# Nanobody variants against a bacterial UPF0033 domain-containing protein

Target, a bacterial UPF0033 domain-containing protein: MSDITPDLELDLRGLLCPMPMVKVSQNISSVPVGGVIRAIATDAGAMADIPAWAKSTGNELLQAEQVDSEYVFLVKRVK

Starting nanobody (the binder), numbered sequentially along the chain: DVQLQASGGGSVQAGGSLRLSCVASQNLSYGFVVGWYRQVPGSQRERVALIFEDFILYAGSVEGRFTISRDNAKNSIYLQMNNLKPEDSAVYYCRAIDDDDYWGQGTQVTVSS

Here is the predicted structure of the unmutated complex.
Amino acid sequence: MSDITPDLELDLRGLLCPMPMVKVSQNISSVPVGGVIRAIATDAGAMADIPAWAKSTGNELLQAEQVDSEYVFLVKRVK
Amino acid sequence: DVQLQASGGGSVQAGGSLRLSCVASQNLSYGFVVGWYRQVPGSQRERVALIFEDFILYAGSVEGRFTISRDNAKNSIYLQMNNLKPEDSAVYYCRAIDDDDYWGQGTQVTVSS
Repeated sequence: MSDITPDLELDLRGLLCPMPMVKVSQNISSVPVGGVIRAIATDAGAMADIPAWAKSTGNELLQAEQVDSEYVFLVKRVK
Repeated sequence: DVQLQASGGGSVQAGGSLRLSCVASQNLSYGFVVGWYRQVPGSQRERVALIFEDFILYAGSVEGRFTISRDNAKNSIYLQMNNLKPEDSAVYYCRAIDDDDYWGQGTQVTVSS
């Protein structure tokens, strides 16, 4: 799944929670159904917020990983 | 600019209920994250509940006991707190976020055993 080409990349570094989750939510309709957002955040709270948002909204979290001090997410629009 | 006015705090016995209200100076529909936070002296402010669009998130410690809601016609955000415990004692703050971050003044909730 890590070889997925995102339809949209969001730079959310420097944003404090809950703003990374909010920005993902605001942008998910900008990709087609089945489309993927890649988001990069620096607030560790995003590792709790974005997965919870995906589960609650029925979108798919394809990947959530920490690379050094950054947190990278791949989120697929389901509906 | 958004101004928030929180109210409804007070003293209750454990097991009791309170309803907090927060009135905004403008409509908070669709573009705002709205929520309630609380702070015990000597601790960091913690998230209790938030609403964004159709998404609601609760802190685990209050899930099933607290209910956040909004009334857009009254520019109001509510927190219904049931089955209160002494651990819920804190100053409660409402928050609204769009491109800017707005906080209400606190309202004290005190729960005695």

All structures and binding effects described here come from computation, not measurement.

## E53T and R95M

Together, E53T in CDR2 and R95M in CDR3 are predicted to be neutral. Thr53 gives up the faint contact Glu53 had with target Ser25, while Met95 packs against target Pro18, which Arg95 only grazed. The pose shifts: binder Tyr37, Leu57 and Ile97 gain contacts with target Pro18, Met21 and Val22, respectively, but binder Phe55 leaves target Met21 and Ala52. Gains and losses may cancel, and the starting design remains the running best.

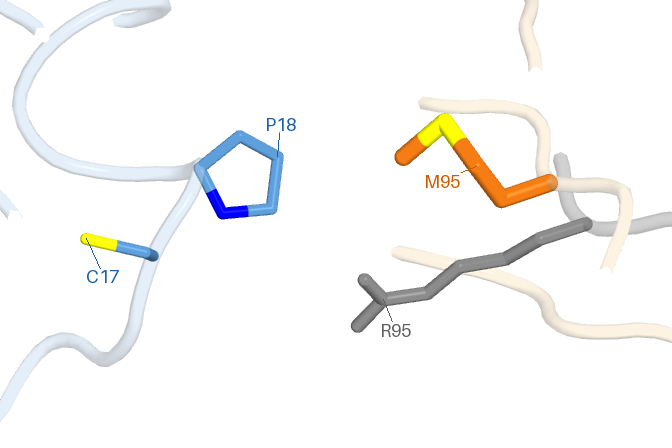
R95M beside target Cys17 and Pro18, with the old side chain gray, the new one orange and target residues blue. Only one of the repeated predictions is pictured each time, with dashes for its possible hydrogen bonds; some don't hold up in repeat predictions, and the text doesn't count them.

## V33P and D100G

The variant with V33P in CDR1 and D100G in CDR3 comes out ahead in the prediction. Val33 lay against target Val22, and Pro33 touches both Val22 and Pro18. Binder Leu50 also gains target Pro18, and binder Phe52 gains target Met21. Position 100 has no stable target contact either way. Proline's compact ring plausibly suits this nonpolar patch, though neither replacement can be credited alone. Both are carried forward.

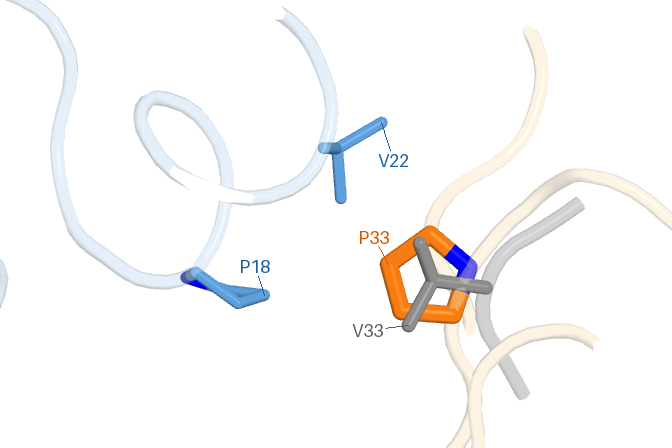
V33P with target Pro18 and Val22.

## R95K

R95K is predicted to diminish binding. Binder Arg95 brushes target Cys17 and Pro18, whereas Lys95 holds no lasting contact. Since the charge is conserved, arginine's longer reach or flat guanidinium group may be what matters. Arg95 stays.

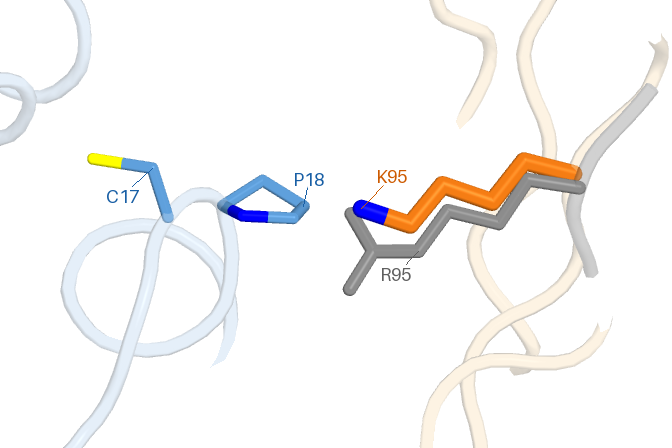
R95K near target Cys17 and Pro18.

## F52Y

With F52Y in CDR2, the nanobody is more likely to bind, by the model. Tyr52 rests on target Met21, Val22 and Ser25 just as Phe52 did, and binder Leu57 gains a contact with target Ala52. The added hydroxyl may suit the polar edge of this helical patch, although no hydrogen bond appears. This variant becomes the running best.

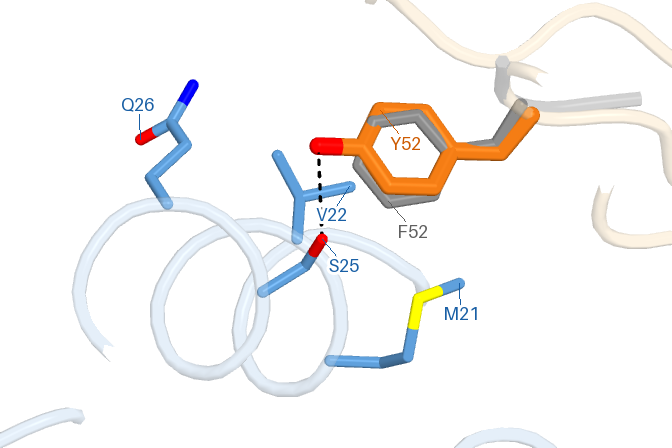
F52Y with target Met21, Val22, Ser25 and Gln26.

## P33I

P33I is predicted to be strongly deleterious. In the running best's model, binder Pro33 sits against target Pro18, and Ile33 reaches Val22 as well. Binder Tyr52 gains a hydrogen bond to target Gln26 but loses target Met21. The bulkier isoleucine may displace the tyrosine, or the loop may need proline's rigidity. Pro33 is retained.

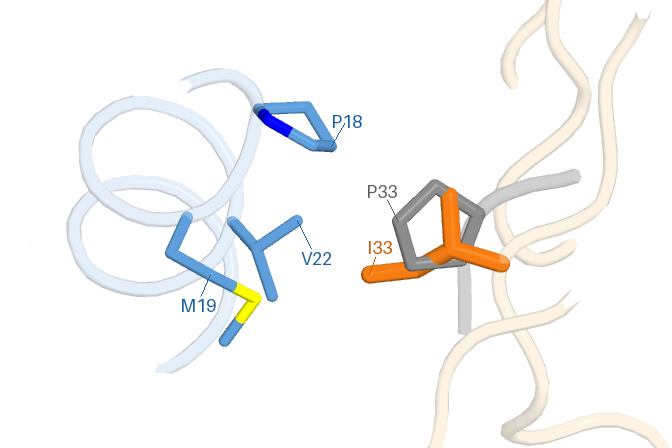
P33I with target Pro18, Met19 and Val22.

## R95K and D98Y

Pairing R95K with D98Y in CDR3 leaves the variant behind in the prediction. Lys95 lacks the light touch of Arg95 on target Cys17, and neither Asp98 nor Tyr98 settles against the target. The result resembles that of R95K alone, and neither replacement is kept.

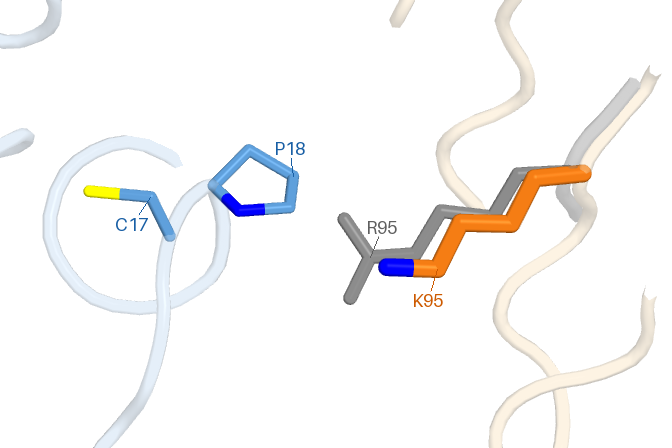
R95K, from the paired variant, near target Cys17 and Pro18.

## Y52G and L57I

The CDR2 replacements Y52G and L57I are together predicted to diminish binding. Glycine removes the ring that covered target Met21, Val22 and Ser25. Ile57 keeps the leucine's contact with target Ala52 and adds Trp53.

The pose also moves. Binder Phe55 trades target Ala52 and Ser56 for Ser25, binder Ile56 forms a backbone hydrogen bond with target Ser56, and binder Pro33 leaves target Pro18. The missing ring is a plausible cause, but the two effects cannot be separated. The running best stands.

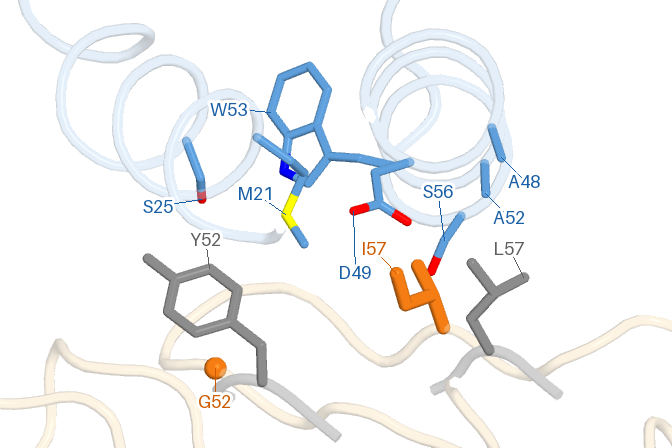
Y52G and L57I with target Met21, Ser25, Ala48, Asp49, Ala52, Trp53 and Ser56.

## V34L and E53L

V34L in CDR1, combined with E53L in CDR2, is predicted to boost binding. Position 34 has no stable target contact before or after, and Leu53 only skims target Ser25, as Glu53 did. The contacts do not explain the gain, which might reflect better support for the loops or removal of a charge at the rim. Both replacements enter the running best.

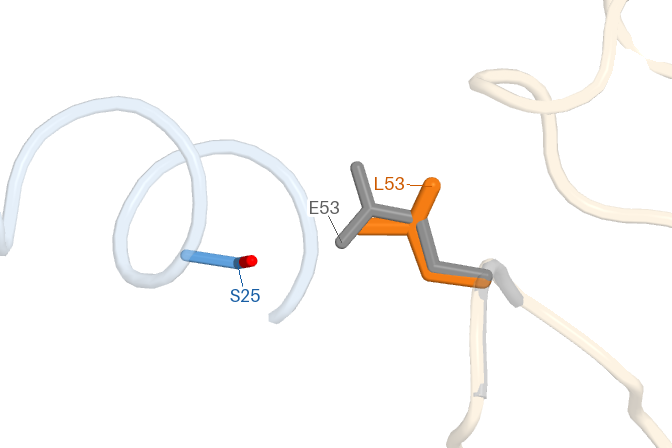
E53L beside target Ser25.

## L50F and I97T

With L50F in CDR2 and I97T in CDR3, the variant is far less likely to bind, by the model. Phe50 keeps the leucine's contact with target Pro18 and adds Met21. Ile97 lay on target Pro18 and Met19, but the smaller, more polar Thr97 holds only Pro18. Binder Pro33 also loses target Pro18, and binder Leu57 loses target Ala52. Crowding at 50, lost coverage at 97, or both could be responsible. The pair is dropped.

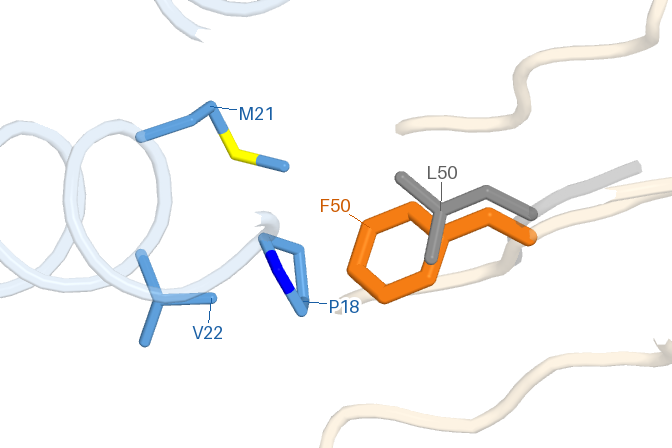
L50F with target Pro18, Met21 and Val22.

## Y52W

Y52W is predicted to be deleterious. Binder Trp52 covers target Met21, Val22 and Ser25, as tyrosine did, but binder Pro33 loses its contact with Val22. The larger indole may crowd a surface that the two binder residues share. Tyr52 stays.

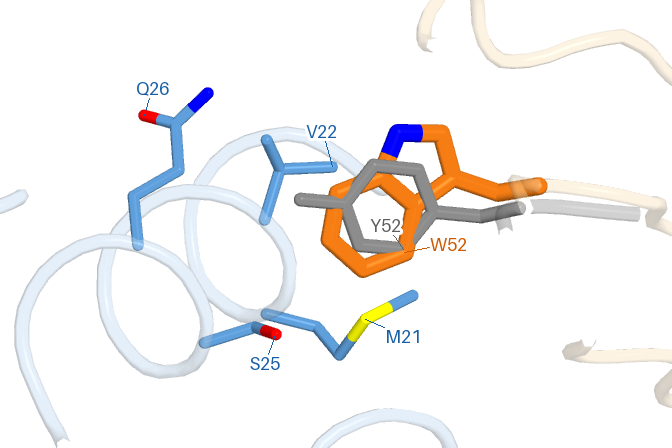
Y52W with target Met21, Val22, Ser25 and Gln26.

## F55W

F55W in CDR2 comes out far behind in the prediction. Binder Phe55 nestles among target Met21, Ala52, Trp53 and Ser56, but with tryptophan the model cannot place the nanobody reliably. The site may be too snug for a fused ring, though the uncertain structure cannot confirm this. Phe55 is retained.

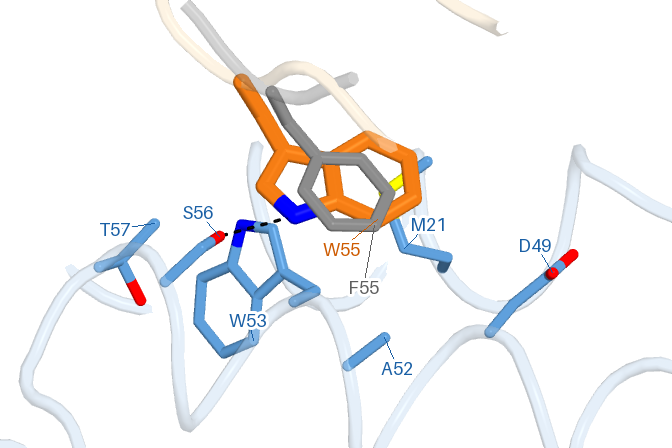
F55W with target Met21, Asp49, Ala52, Trp53, Ser56 and Thr57.

## D98Y

On its own, D98Y leaves predicted binding about the same. Neither Asp98 nor Tyr98 makes a lasting target contact, so the new ring has no evident partner. The running best is unchanged.

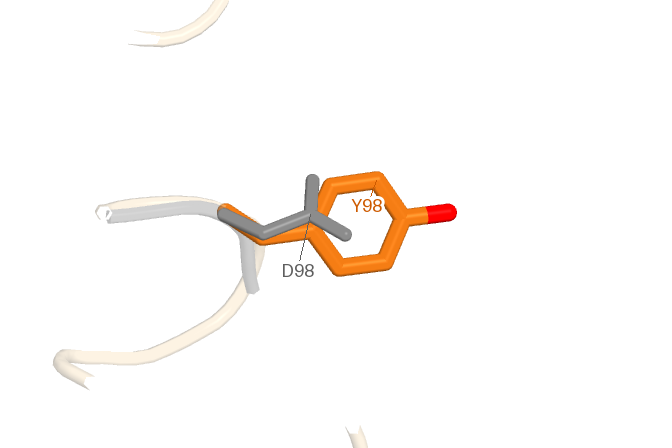
D98Y, with no target residue close enough to be drawn.

## I97K

I97K in CDR3 is predicted to be beneficial. Lys97 packs against target Pro18 and Met19, the same partners Ile97 had. Lysine's hydrocarbon stem can cover nonpolar surface while its charged tip stays in water, which may suit this position. No salt bridge appears, and the contacts alone do not account for the gain. Lys97 is carried forward.

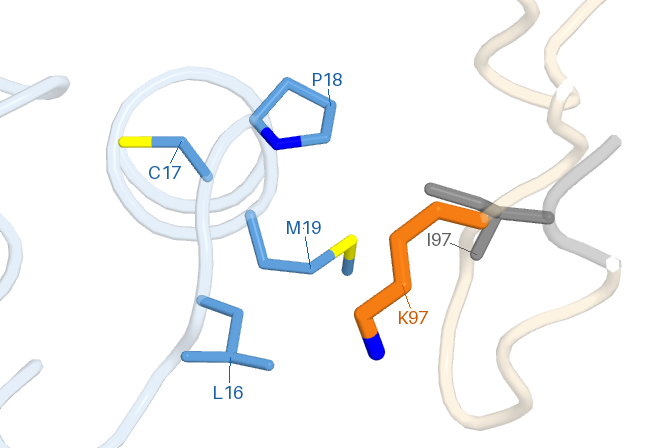
I97K with target Leu16, Cys17, Pro18 and Met19.

## D98Y alongside Lys97

In the new running best, D98Y is predicted to diminish binding. Asp98 and Tyr98 both just graze target Met19, so the contacts offer no explanation. The same replacement was predicted to be neutral next to binder Ile97, suggesting that the aspartate matters more beside a positive neighbour. Asp98 stays.

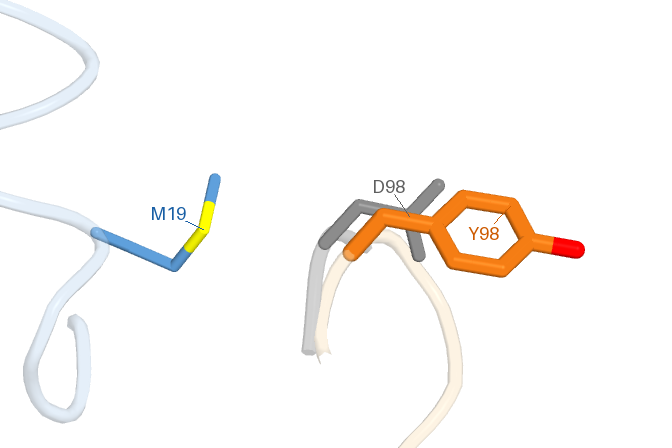
D98Y near target Met19.

## D98L

The D98L variant also comes out behind in the prediction. Leu98 loses even the marginal contact Asp98 had with target Met19. Like tyrosine, it removes a negative charge beside binder Lys97 without adding useful packing, which may be the shared cost. It is set aside.

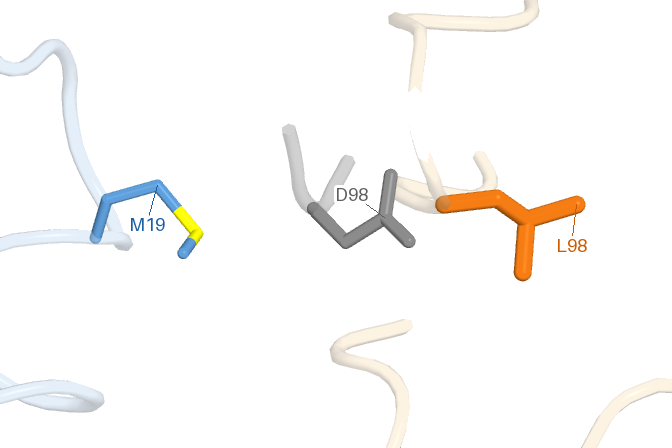
D98L near target Met19.

## R95K and D98Y alongside Lys97

Combining R95K and D98Y is now predicted to diminish binding sharply. In the running best, binder Arg95 forms a hydrogen bond to the backbone of target Cys17, which Lys95 does not reproduce. Tyr98 lacks the aspartate's faint contact with target Met19, and binder Lys97 comes away from target Pro18. Each replacement has been unfavorable alone, and together they may loosen the hold of CDR3 on this target loop. Neither is kept.

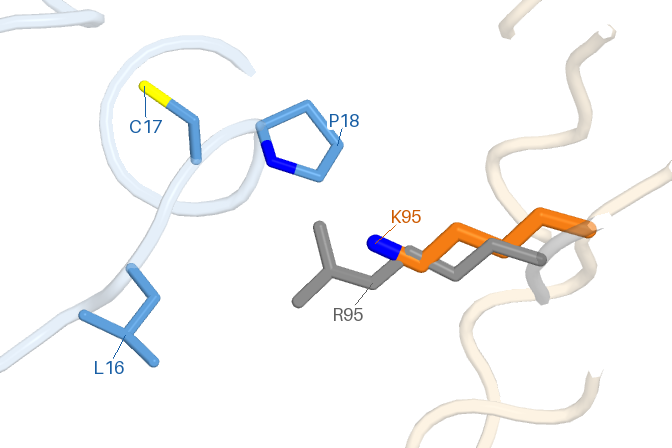
R95K, from the paired variant, with target Leu16, Cys17 and Pro18.

## Y52W and F55Y

The model finds the variant with Y52W and F55Y much less likely to bind. Binder Tyr52 and Phe55 both rest on target Met21 and its helical surroundings, and enlarging both leaves no dependable binding pose. Y52W alone carried a smaller penalty on an earlier background, so the hydroxyl at 55 may add to the damage, but F55Y is not isolated. The running best holds.

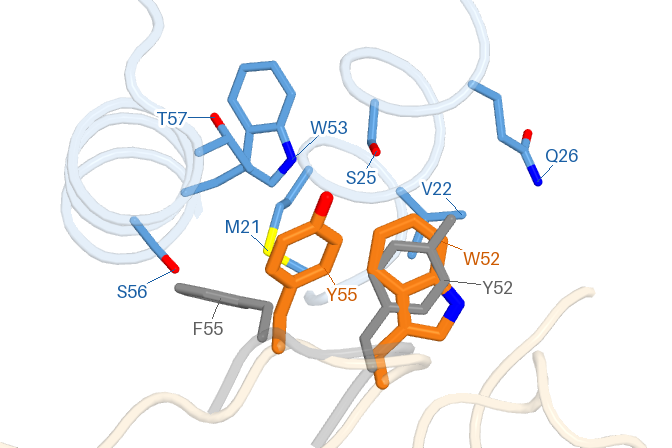
Y52W and F55Y with target Met21, Val22, Ser25, Gln26, Trp53, Ser56 and Thr57.

## Y52W alongside Lys97

Y52W by itself is again predicted to be deleterious. Trp52 keeps the tyrosine's contacts with target Met21, Val22 and Ser25, and binder Pro33 once more loses Val22. The repeat supports the inference that tryptophan is too bulky here. Tyr52 remains.

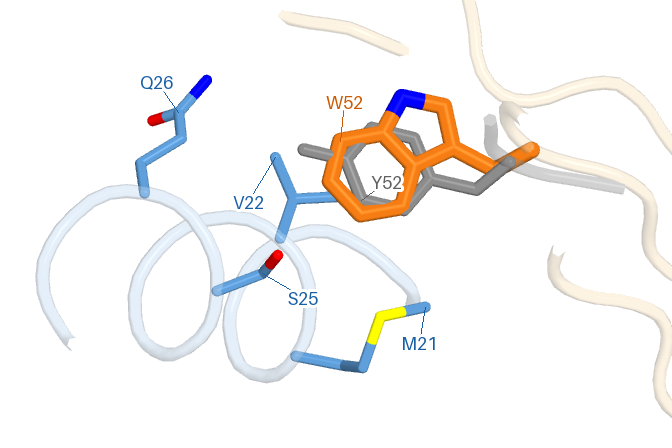
Y52W in the Lys97 background, with target Met21, Val22, Ser25 and Gln26.

## G31D

G31D in CDR1 is predicted to be neutral. Neither Gly31 nor Asp31 engages the target, so the added charge probably faces solvent. The replacement is not carried forward.

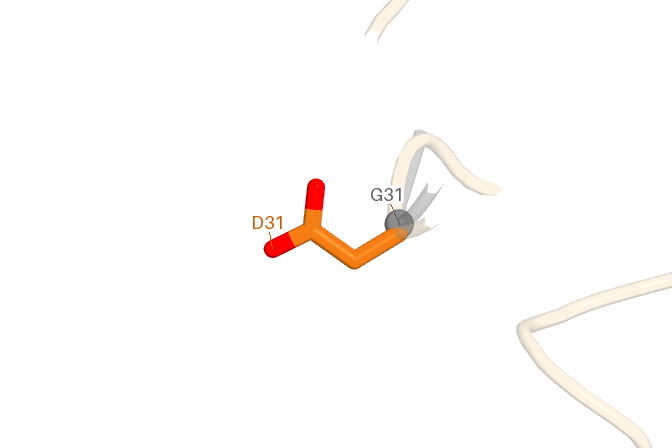
G31D, with no target residue near enough to be drawn.

## The final design

The best design overall carries V33P, V34L, F52Y, E53L, I97K and D100G. It comes out far ahead of the starting nanobody in the prediction, with moderate confidence in the modelled interface.

Final sequence: DVQLQASGGGSVQAGGSLRLSCVASQNLSYGFPLGWYRQVPGSQRERVALIYLDFILYAGSVEGRFTISRDNAKNSIYLQMNNLKPEDSAVYYCRAKDDGDYWGQGTQVTVSS

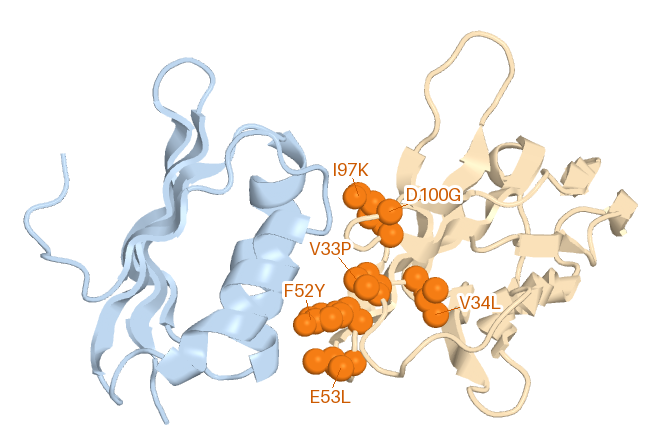
The final complex, with the target pale blue, the binder pale orange and side chains that differ from the start as orange spheres.

## What this target wants from a binder

The predictions favor closely fitted packing over the target's loop residue Pro18 and the helical surface around Met21, Val22, Ala52 and Trp53. Binder position 52 does best with tyrosine, spanning target Met21, Val22 and Ser25, and position 55 with phenylalanine, set among target Met21, Ala52, Trp53 and Ser56. Compact proline suits binder position 33, against target Pro18 and Val22. Leucines at binder 50 and 57 fill in against target Pro18 and Ala52, respectively, though neither is varied alone.

In CDR3, the predictions favor Arg95, which reaches the backbone of target Cys17, and Lys97, which lies along target Pro18 and Met19, with Asp98 kept beside it. Framework Arg47 forms a salt bridge with target Asp49 in both the starting and final models, but its contribution is untested.

The predictions argue against tryptophan at binder 52 or 55, isoleucine at 33, lysine at 95, and tyrosine or leucine at 98 next to Lys97. The pairs Y52G with L57I, L50F with I97T, and Y52W with F55Y are also disfavored. A larger side chain or an extra contact appears to offer little here if it disturbs the packing of its neighbours.